# Redesigning a nanobody against an acyl carrier protein

The target was an acyl carrier protein from Streptomycetaceae: MSTVDETQHTWSSDDPVIVRATAIVAQTLGRDAESLRPESVLADGPGADEEGLANVASLLEMELDIDGLYEDAGDWETVGDILDSVHDQTA

The starting nanobody, numbered sequentially along its chain: QVQLVESGGGLVQPGGSLRLSCAASGFTVSDYLMTWVRQAPGKGPEWIADILTDGSTARDDSTKGRFTISRDNAKNTLYLQMTSLKPEDTALYYCTALNLGLSGGSPFEKYRGPGTQVTVSS

Predicted structure:
């Protein structure tokens, strides 16, 4: 009982925007969408270099019609950080 | 030249079923993030479902169990199977295609069809 993400998030995993963002993140980074979790560490898998995360931000902004993710991308460490940024820009 | 053309809409009674088609030309549907969206009069667009390049899907929970996205790569066509239709499903349904840049081409290009009208009324 040791590897549970202790960060609380204000969004629901069933929120359509969150579901959609998770799928885009997984596909853009080359991850398996069904195994991706908010606590998944971006650096522990493929595709999460500076360019990859910038691409994630750009695609999310374009597909979800939002702004402001690119400024957050340098601070993302987990998938949940990306989803927090998305949630903050879609409220 | 890229084109998306939806079809299969129409007038249907509550409880009925429809299968919408989105025929694509000028690109390969399995290389793109393909999406169904609907828009009712006076409302903003509402996402229904995505199908990713690997064939996995993501769906809005509010229509889960009634609407199913699928893809036929041989026909280069996206489908939306709708069942148990309700008056609140009345909308223009359209597909979009987003190039994620994973297999070349022009990344971040997004295409959209003109849509097919679905009207659910007694």
């Amino acid at each position: 009982m040791s590897t549970v993400d202790e960060t609380q998030h204000t969004w629901s995993s069933d929120d359509p925007v969150i579901v959609r963002a998770t799928a885009i993140v997984a596909q853009t980074l080359g991850r398996d969408a069904e195994s991706l979790r908010p606590e998944s560490v971006l650096a522990d898998g493929p595709g999460a270099d500076e360019e990859g995360l910038a691409n994630v931000a750009s695609l999310l902004e374009m597909e979800l019609d939002i702004d402001g993710l690119y400024e957050d991308a340098g601070d993302w460490e987990t998938v949940g950080d990306i989803l927090d940024s998305v949630h903050d820009q879609t409220a | 030249q890229v084109q998306l053309v939806e079809s299969g809409g129409g007038l249907v009674q509550p409880g009925g079923s429809l299968r919408l088609s989105c025929a694509a030309s000028g690109f390969t549907v399995s290389d793109y993030l393909m999406t169904w969206v609907r828009q009712a009069p006076g409302k903003g667009p509402e996402w229904i479902a995505d199908i990713l390049t690997d064939g996995s899907t993501a769906r809005d929970d509010s229509t889960k169990g009634r609407f199913t996205i699928s893809r036929d790569n041989a026909k280069n066509t996206l489908y939306l199977q709708m069942t148990s239709l309700k008056p609140e499903d009345t909308a223009l349904y359209y597909c979009t295609a987003l190039n994620l840049g994973l297999s070349g081409g022009s990344p971040f290009e997004k295409y959209r069809g003109p849509g097919t009208q679905v009207t659910v009324s007694s």

All structures and binding outcomes here were predicted by computer, and none was measured.

## Design 1: D50P+R59N+L98I+F108N

In the starting nanobody, Asp50 in CDR2 formed a salt bridge with target Arg20, while Arg59 grazed target Val19. In CDR3, Leu98 and Phe108 both rested against target Leu59 and Met62.

Computed binding went down, and the starting sequence remained the current lead. The variant had no reliable placement on the target. Losing a charge pair and a large nonpolar side chain could explain that, but the four changes cannot be judged separately.

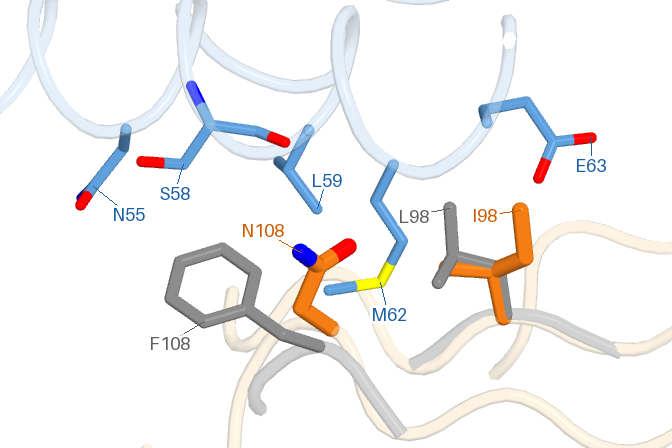
F108N and L98I overlaid on the earlier pose near target Leu59, Met62 and Glu63, with old side chains gray, new ones orange and target residues blue. Throughout, dashed lines are the polar contacts of just the one model drawn; only those that persist from model to model count as bonds in the text.

## Design 2: D50A+L52Y+L98W+L100S

Alongside changes at Asp50 and Leu98, this design replaced the nanobody's Leu52, which lay against target Ala23 and Gln27, and its Leu100, which touched target Gln27 and Leu59.

The set lowered computed binding and was dropped. No trustworthy pose emerged. Alanine cannot keep the salt bridge, and tryptophan may have crowded position 98, though neither explanation was tested alone.

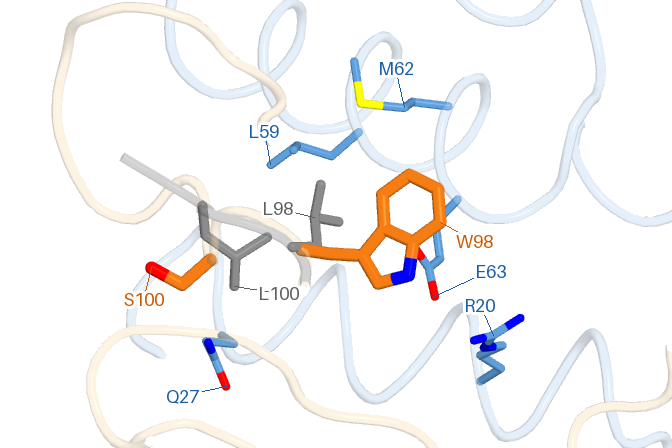
L98W and L100S superimposed on the earlier pose, with target Gln27, Leu59, Met62 and Glu63.

## Design 3: V29I+A58L+L102Y+F108L

Val29 in CDR1 had no lasting contact, and Ala58 in CDR2 only brushed target Val19 and Ala23. In CDR3, Leu102 touched target Gln27, while Phe108 covered target Asn55, Ser58, Leu59 and Met62.

Computed binding went up, and all four changes entered the current lead. The nanobody's Leu58 now reached target Arg20, and Leu108 kept most of the phenylalanine's contacts. Tyr102 skimmed target Glu51 and Asn55, while Ile29 stayed out of the interface. The nanobody also gained a hydrogen bond from Thr35 to target Glu63, and its Asp61 no longer sat near the like charge of target Asp14. Leucine's longer reach at 58 was one plausible contributor among several.

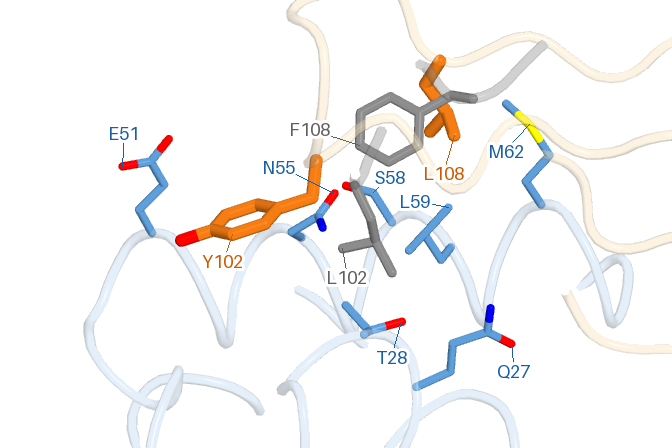
F108L and L102Y with target Gln27, Glu51, Asn55, Ser58, Leu59 and Met62.

## Design 4: T53G+G105S+L108F+K110R

Thr53 in CDR2 hydrogen-bonded to target Gln27. In CDR3, Gly105 had no regular partner, Leu108 lay against target Ser58, Leu59 and Met62, and Lys110 formed a salt bridge with target Glu63.

The current lead stayed in place, because computed binding fell. With the pose uncertain, the contacts offer no explanation. Arginine preserves lysine's charge and Phe108 had been accommodated before, but even conservative changes can alter the fit, and glycine may have loosened CDR2.

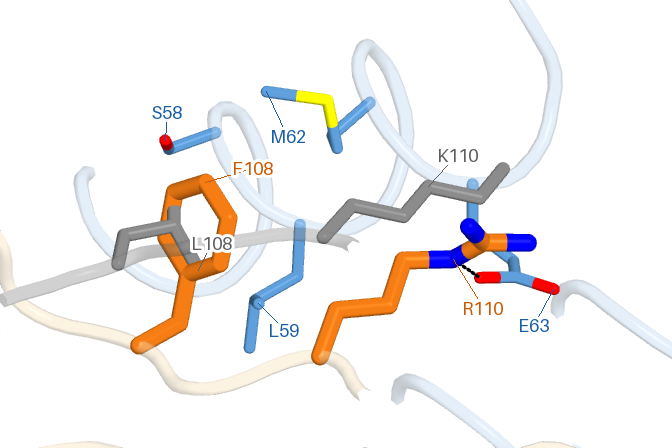
L108F and K110R beside target Ser58, Leu59, Met62 and Glu63.

## Design 5: L52Y+L100F

Two nanobody leucines became aromatic. Leu52 in CDR2 had touched target Ala23 and Gln27, and Leu100 in CDR3 had touched target Gln27 and Leu59.

Computed binding rose sharply, and the pair joined the current lead. Tyr52 kept the same partners, while Phe100 added target Thr28. Elsewhere, the nanobody's Leu58 settled against target Val19, and Thr53 lost its hydrogen bond to target Gln27. A broad ring may have covered the helical surface more fully, but this design could not show which change mattered.

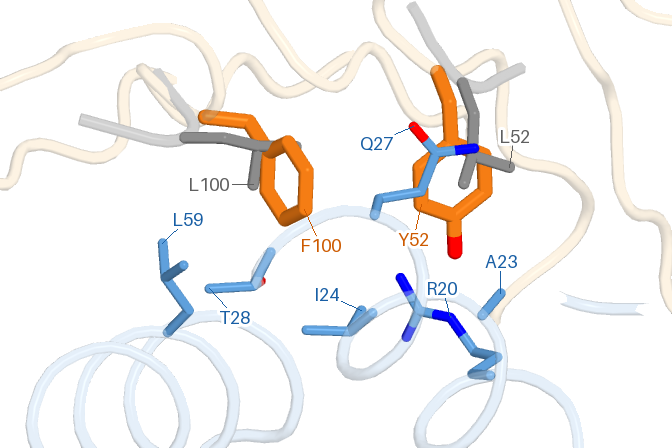
L100F and L52Y among target Ala23, Ile24, Gln27, Thr28 and Leu59.

## Design 6: Y52Q+D54I

Both changes were in CDR2, where Tyr52 lay over target Ala23 and Gln27, and Asp54 hydrogen-bonded to that same glutamine.

A steep drop in computed binding followed, and neither change was kept. The nanobody shifted: Gln52 bonded to the backbone of target Arg31 and Ala33, Ile54 met target Asp32, and Thr35 switched from target Glu63 to Arg20. The ring, the hydrogen bond or both had probably helped hold the loop in position.

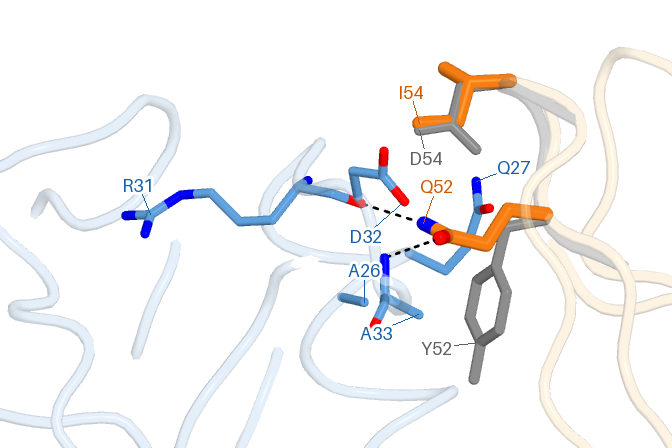
Y52Q and D54I, with the old binder overlaid on the new pose near target Gln27, Arg31, Asp32 and Ala33.

## Design 7: Y52M+L58S

Here methionine replaced the nanobody's Tyr52 over target Ala23 and Gln27. Serine replaced its Leu58, which had leaned on target Val19 and Arg20.

Computed binding went far down, leaving the current lead unchanged. No dependable pose was found. Methionine is nonpolar but lacks a rigid, flat face, and serine is short and polar, so both could have reduced coverage of this helix.

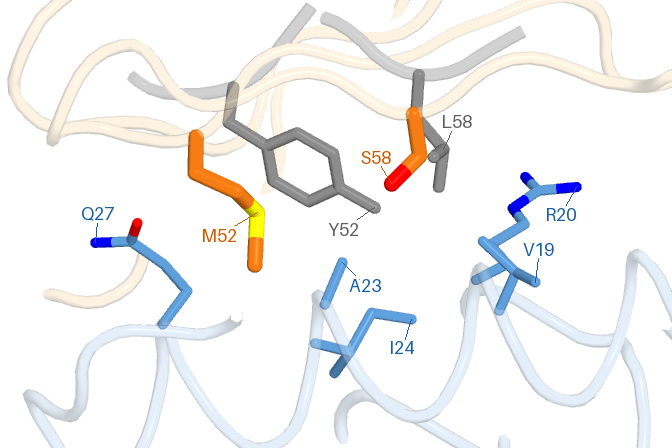
Y52M and L58S alongside target Val19, Arg20, Ala23, Ile24 and Gln27.

## Design 8: Y52G

This change removed the side chain of nanobody Tyr52, the ring that met target Ala23 and Gln27.

On its own it sent computed binding steeply down, so tyrosine stayed. The variant could not be placed with confidence. The side chain evidently mattered, probably for the surface it buried, although glycine's extra backbone freedom may have added to the cost.

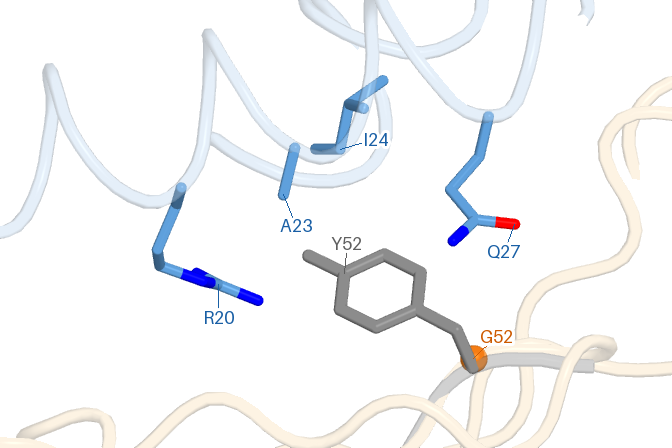
Y52G laid over the earlier pose, with target Arg20, Ala23, Ile24 and Gln27.

## Design 9: L98N

Leu98, near the start of CDR3, sat against target Leu59, Met62 and Glu63. Asparagine is roughly the same size but polar.

Computed binding fell heavily, and the change was discarded. No clear pose was available to inspect. The likely problem was chemical: leucine and methionine side chains offer an amide little to replace the hydrogen bonds it makes with water.

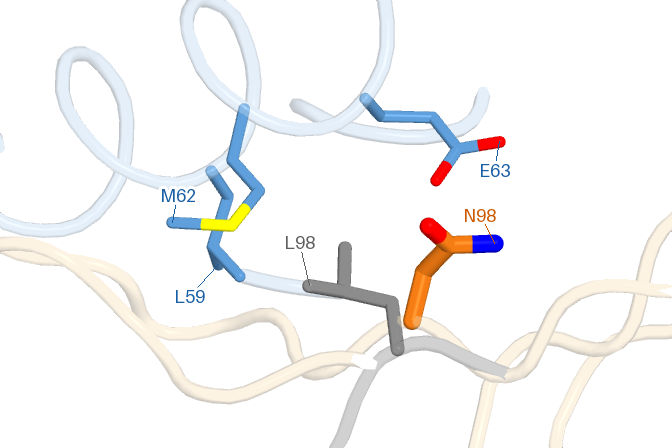
L98N superimposed on the earlier pose beside target Leu59, Met62 and Glu63.

## Design 10: F100Y

The nanobody's Phe100 contacted target Gln27, Thr28 and Leu59. Tyrosine added just a hydroxyl to its ring.

With that addition, computed binding dropped a long way, and the current lead kept phenylalanine. Tyr100 hydrogen-bonded to the backbone of target Gln27 and Thr28 but lost its packing against Thr28 and Leu59. Framework Trp47 also lost contact with target Pro16. The new hydrogen bonds apparently did not repay the lost packing.

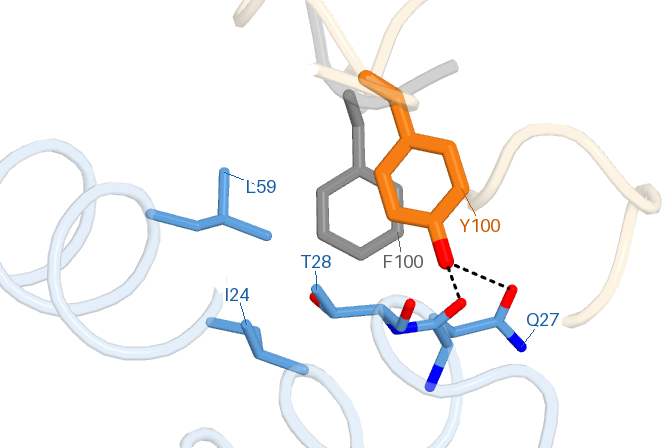
F100Y with target Ile24, Gln27, Thr28 and Leu59.

## Design 11: K110T

Lys110 in CDR3 lay along target Met62 and engaged target Glu63 through both a salt bridge and a hydrogen bond to its backbone.

Threonine brought computed binding down sharply and was not adopted. It still touched target Met62, but the links to Glu63 vanished, and nanobody Trp47 and Leu108 lost some packing too. A short, neutral side chain seemed unable to replace lysine's reach and charge.

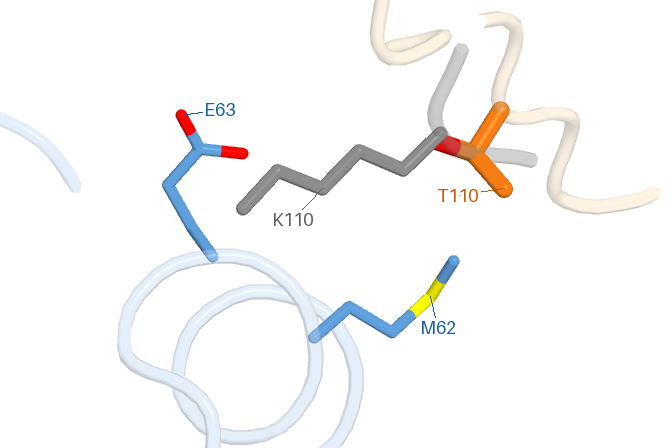
K110T next to target Met62 and Glu63.

## Design 12: F100L

This change returned nanobody position 100 to leucine, removing the ring that touched target Gln27, Thr28 and Leu59.

Computed binding went up, making this the current lead. Leu100 retained only target Leu59, while Lys110 gained a hydrogen bond to the backbone of target Met62. A compact nonpolar side chain may have let CDR3 settle better than either aromatic did. The sequence now differed from design 3 only by L52Y, so the gain over that design belonged to Tyr52.

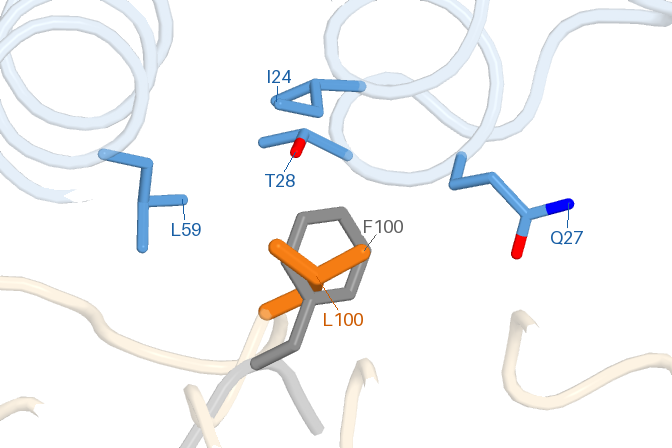
F100L near target Ile24, Gln27, Thr28 and Leu59.

## Design 13: L100D+Y102V

In the current lead, the CDR3 residues Leu100 and Tyr102 both pressed against target Leu59.

Replacing them drove computed binding far down, and both were retained. Asp100 and Val102 made only glancing contacts. New hydrogen bonds formed from the nanobody backbone to target Gln27 and Asn55, while Asp54 lost its bond to Gln27. Uncovering target Leu59 and putting a charge near it probably outweighed any gains.

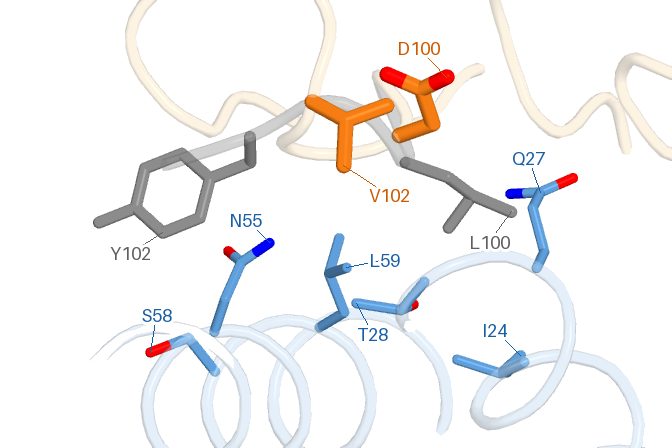
L100D and Y102V with target Gln27, Asn55 and Leu59.

## Design 14: Y52H+T53Q+D54Q+L58Y

These changes recast much of CDR2. Tyr52 now spanned target Ala23, Ile24 and Gln27, Thr53 and Asp54 hydrogen-bonded to target Gln27, and Leu58 covered target Val19 and Arg20.

Computed binding sank far below that of the current lead, which was kept. The variant had no convincing pose. Disturbing the loop's packing and hydrogen bonds together was a likely cause, with no single change identifiable as responsible.

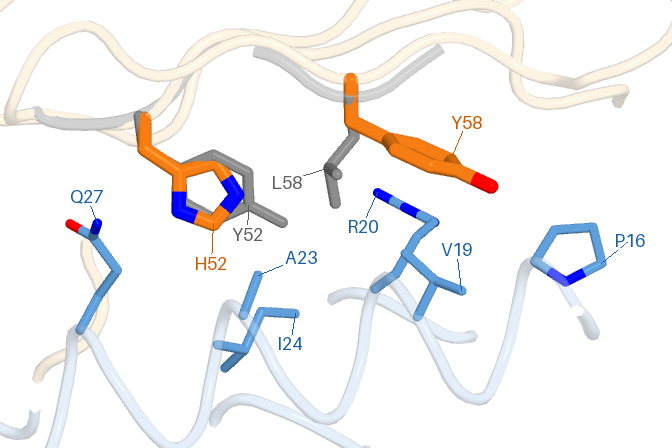
Y52H and L58Y overlaid on the earlier pose near target Val19, Arg20, Ala23, Ile24 and Gln27.

## Design 15: E109L

Glu109 in CDR3 sat between two interface residues but itself only brushed target Met62.

Computed binding stayed about level, and the current lead was not replaced. Leu109 made no persistent contact. This position probably faced mostly toward solvent, where a nonpolar side chain had little to bury.

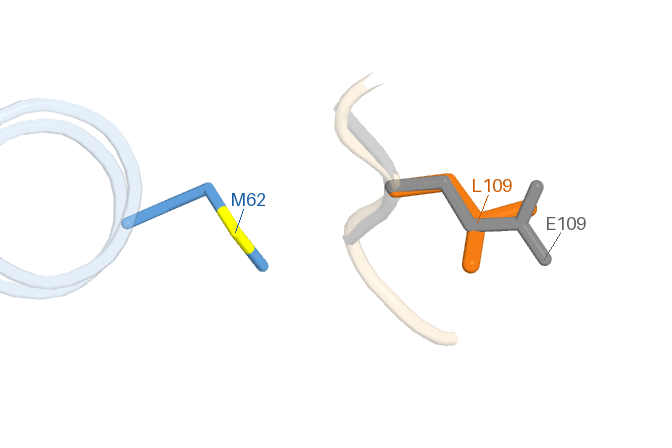
E109L shown with target Met62.

## Design 16: K110T

Threonine was tried at nanobody position 110 again, now with Leu100 present. Here Lys110 rested on target Met62, hydrogen-bonded to its backbone and paired with target Glu63.

Once more computed binding fell steeply, and lysine stayed. Thr110 kept only the packing against target Met62, and Tyr102 lost its hold on target Leu59. The same result in two backgrounds strengthened the case for lysine's polar contacts.

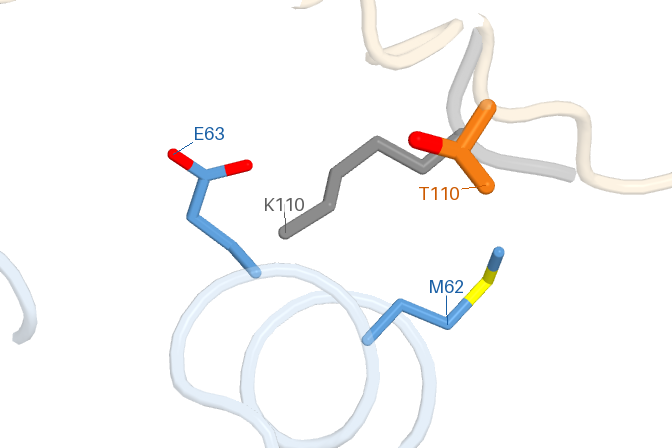
K110T in the vicinity of target Met62 and Glu63.

## Design 17: L58A

The nanobody's Leu58, lying against target Val19 and Arg20, reverted to the alanine of the starting sequence.

The result was a large fall in computed binding, so leucine was kept. Ala58 scarcely reached target Val19, and Lys110 lost its bond to the backbone of target Met62. This isolated one change from design 3 and suggested that the position needs enough length to reach the helix.

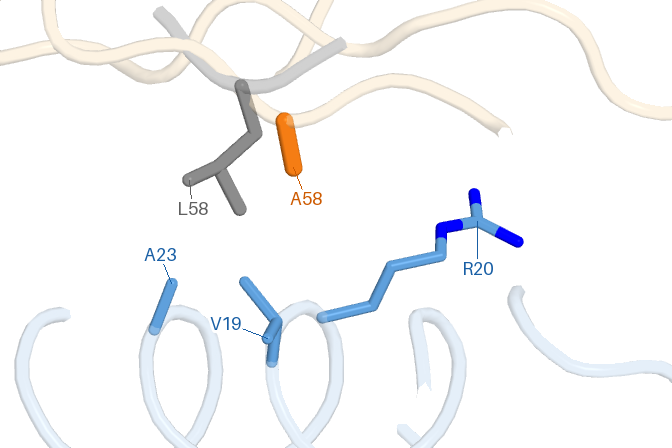
L58A beside target Val19, Arg20 and Ala23.

## Design 18: Y52N+S56F+Y102H+S103K

The nanobody's Tyr52 covered target Ala23, Ile24 and Gln27, and its Tyr102 met target Leu59. The serines were peripheral, with Ser56 grazing target Gln27 and Ser103 grazing target Glu51 and Asn55.

Computed binding went down by a wide margin, and none of the changes was carried forward. The pose was too uncertain to interpret. Losing the Tyr52 ring would fit the earlier results, though the other changes may have contributed.

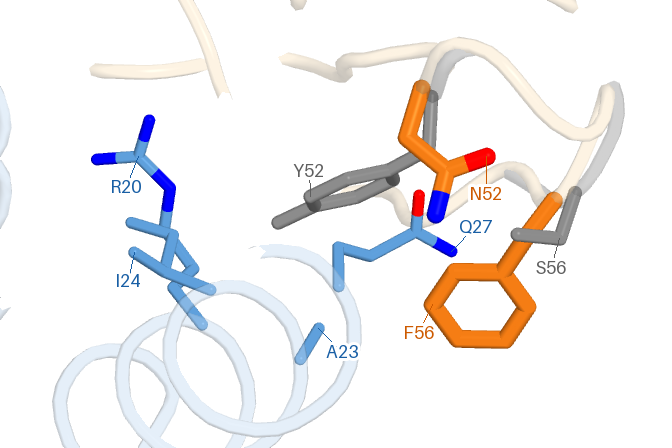
Y52N and S56F placed on the earlier pose with target Arg20, Ala23, Ile24 and Gln27.

## What the predictions favor

Design 12 was the best overall, with computed binding far above the start and a confidently predicted interface. It carried V29I+L52Y+A58L+L102Y+F108L.

Its sequence: QVQLVESGGGLVQPGGSLRLSCAASGFTISDYLMTWVRQAPGKGPEWIADIYTDGSTLRDDSTKGRFTISRDNAKNTLYLQMTSLKPEDTALYYCTALNLGYSGGSPLEKYRGPGTQVTVSS

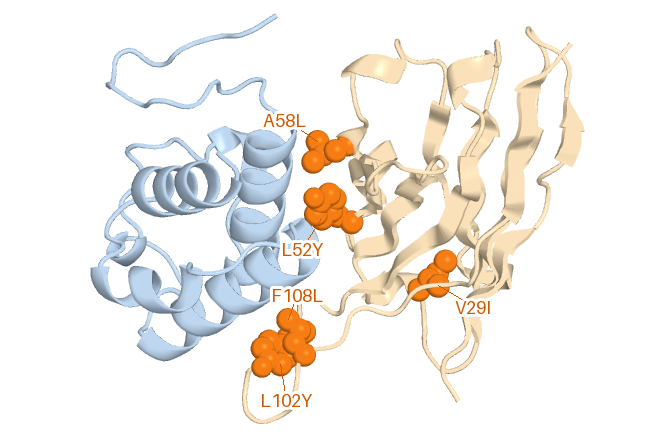
The whole final complex, with the target pale blue, the nanobody pale orange and side chains that differ from the start as orange spheres.

The predictions favor a binder that covers two helical patches. On the patch from target Pro16 to Thr28, they favor tyrosine at nanobody position 52 and a nonpolar side chain with leucine's reach at 58. Around these, Trp47 lay against target Pro16 and Arg20, Asp50 paired with Arg20, and Thr53 and Asp54 bonded to target Gln27, although none of those nanobody residues was tested alone.

On the patch around target Leu59, Met62 and Glu63, they favor leucine at nanobody positions 98 and 100, with a long, positive lysine at 110 to meet the glutamate. At 100, leucine was preferred to phenylalanine, and phenylalanine strongly to tyrosine. Tyr102 and Leu108 also covered this patch, but their individual worth was not established.

The changes to avoid, by these predictions, are trimming nanobody positions 52 or 58, bringing polar groups to 98 or 100, and replacing Lys110 with a short, neutral residue. Close nonpolar packing bordered by matched charges is favored over extra hydrogen bonds gained at the expense of that packing.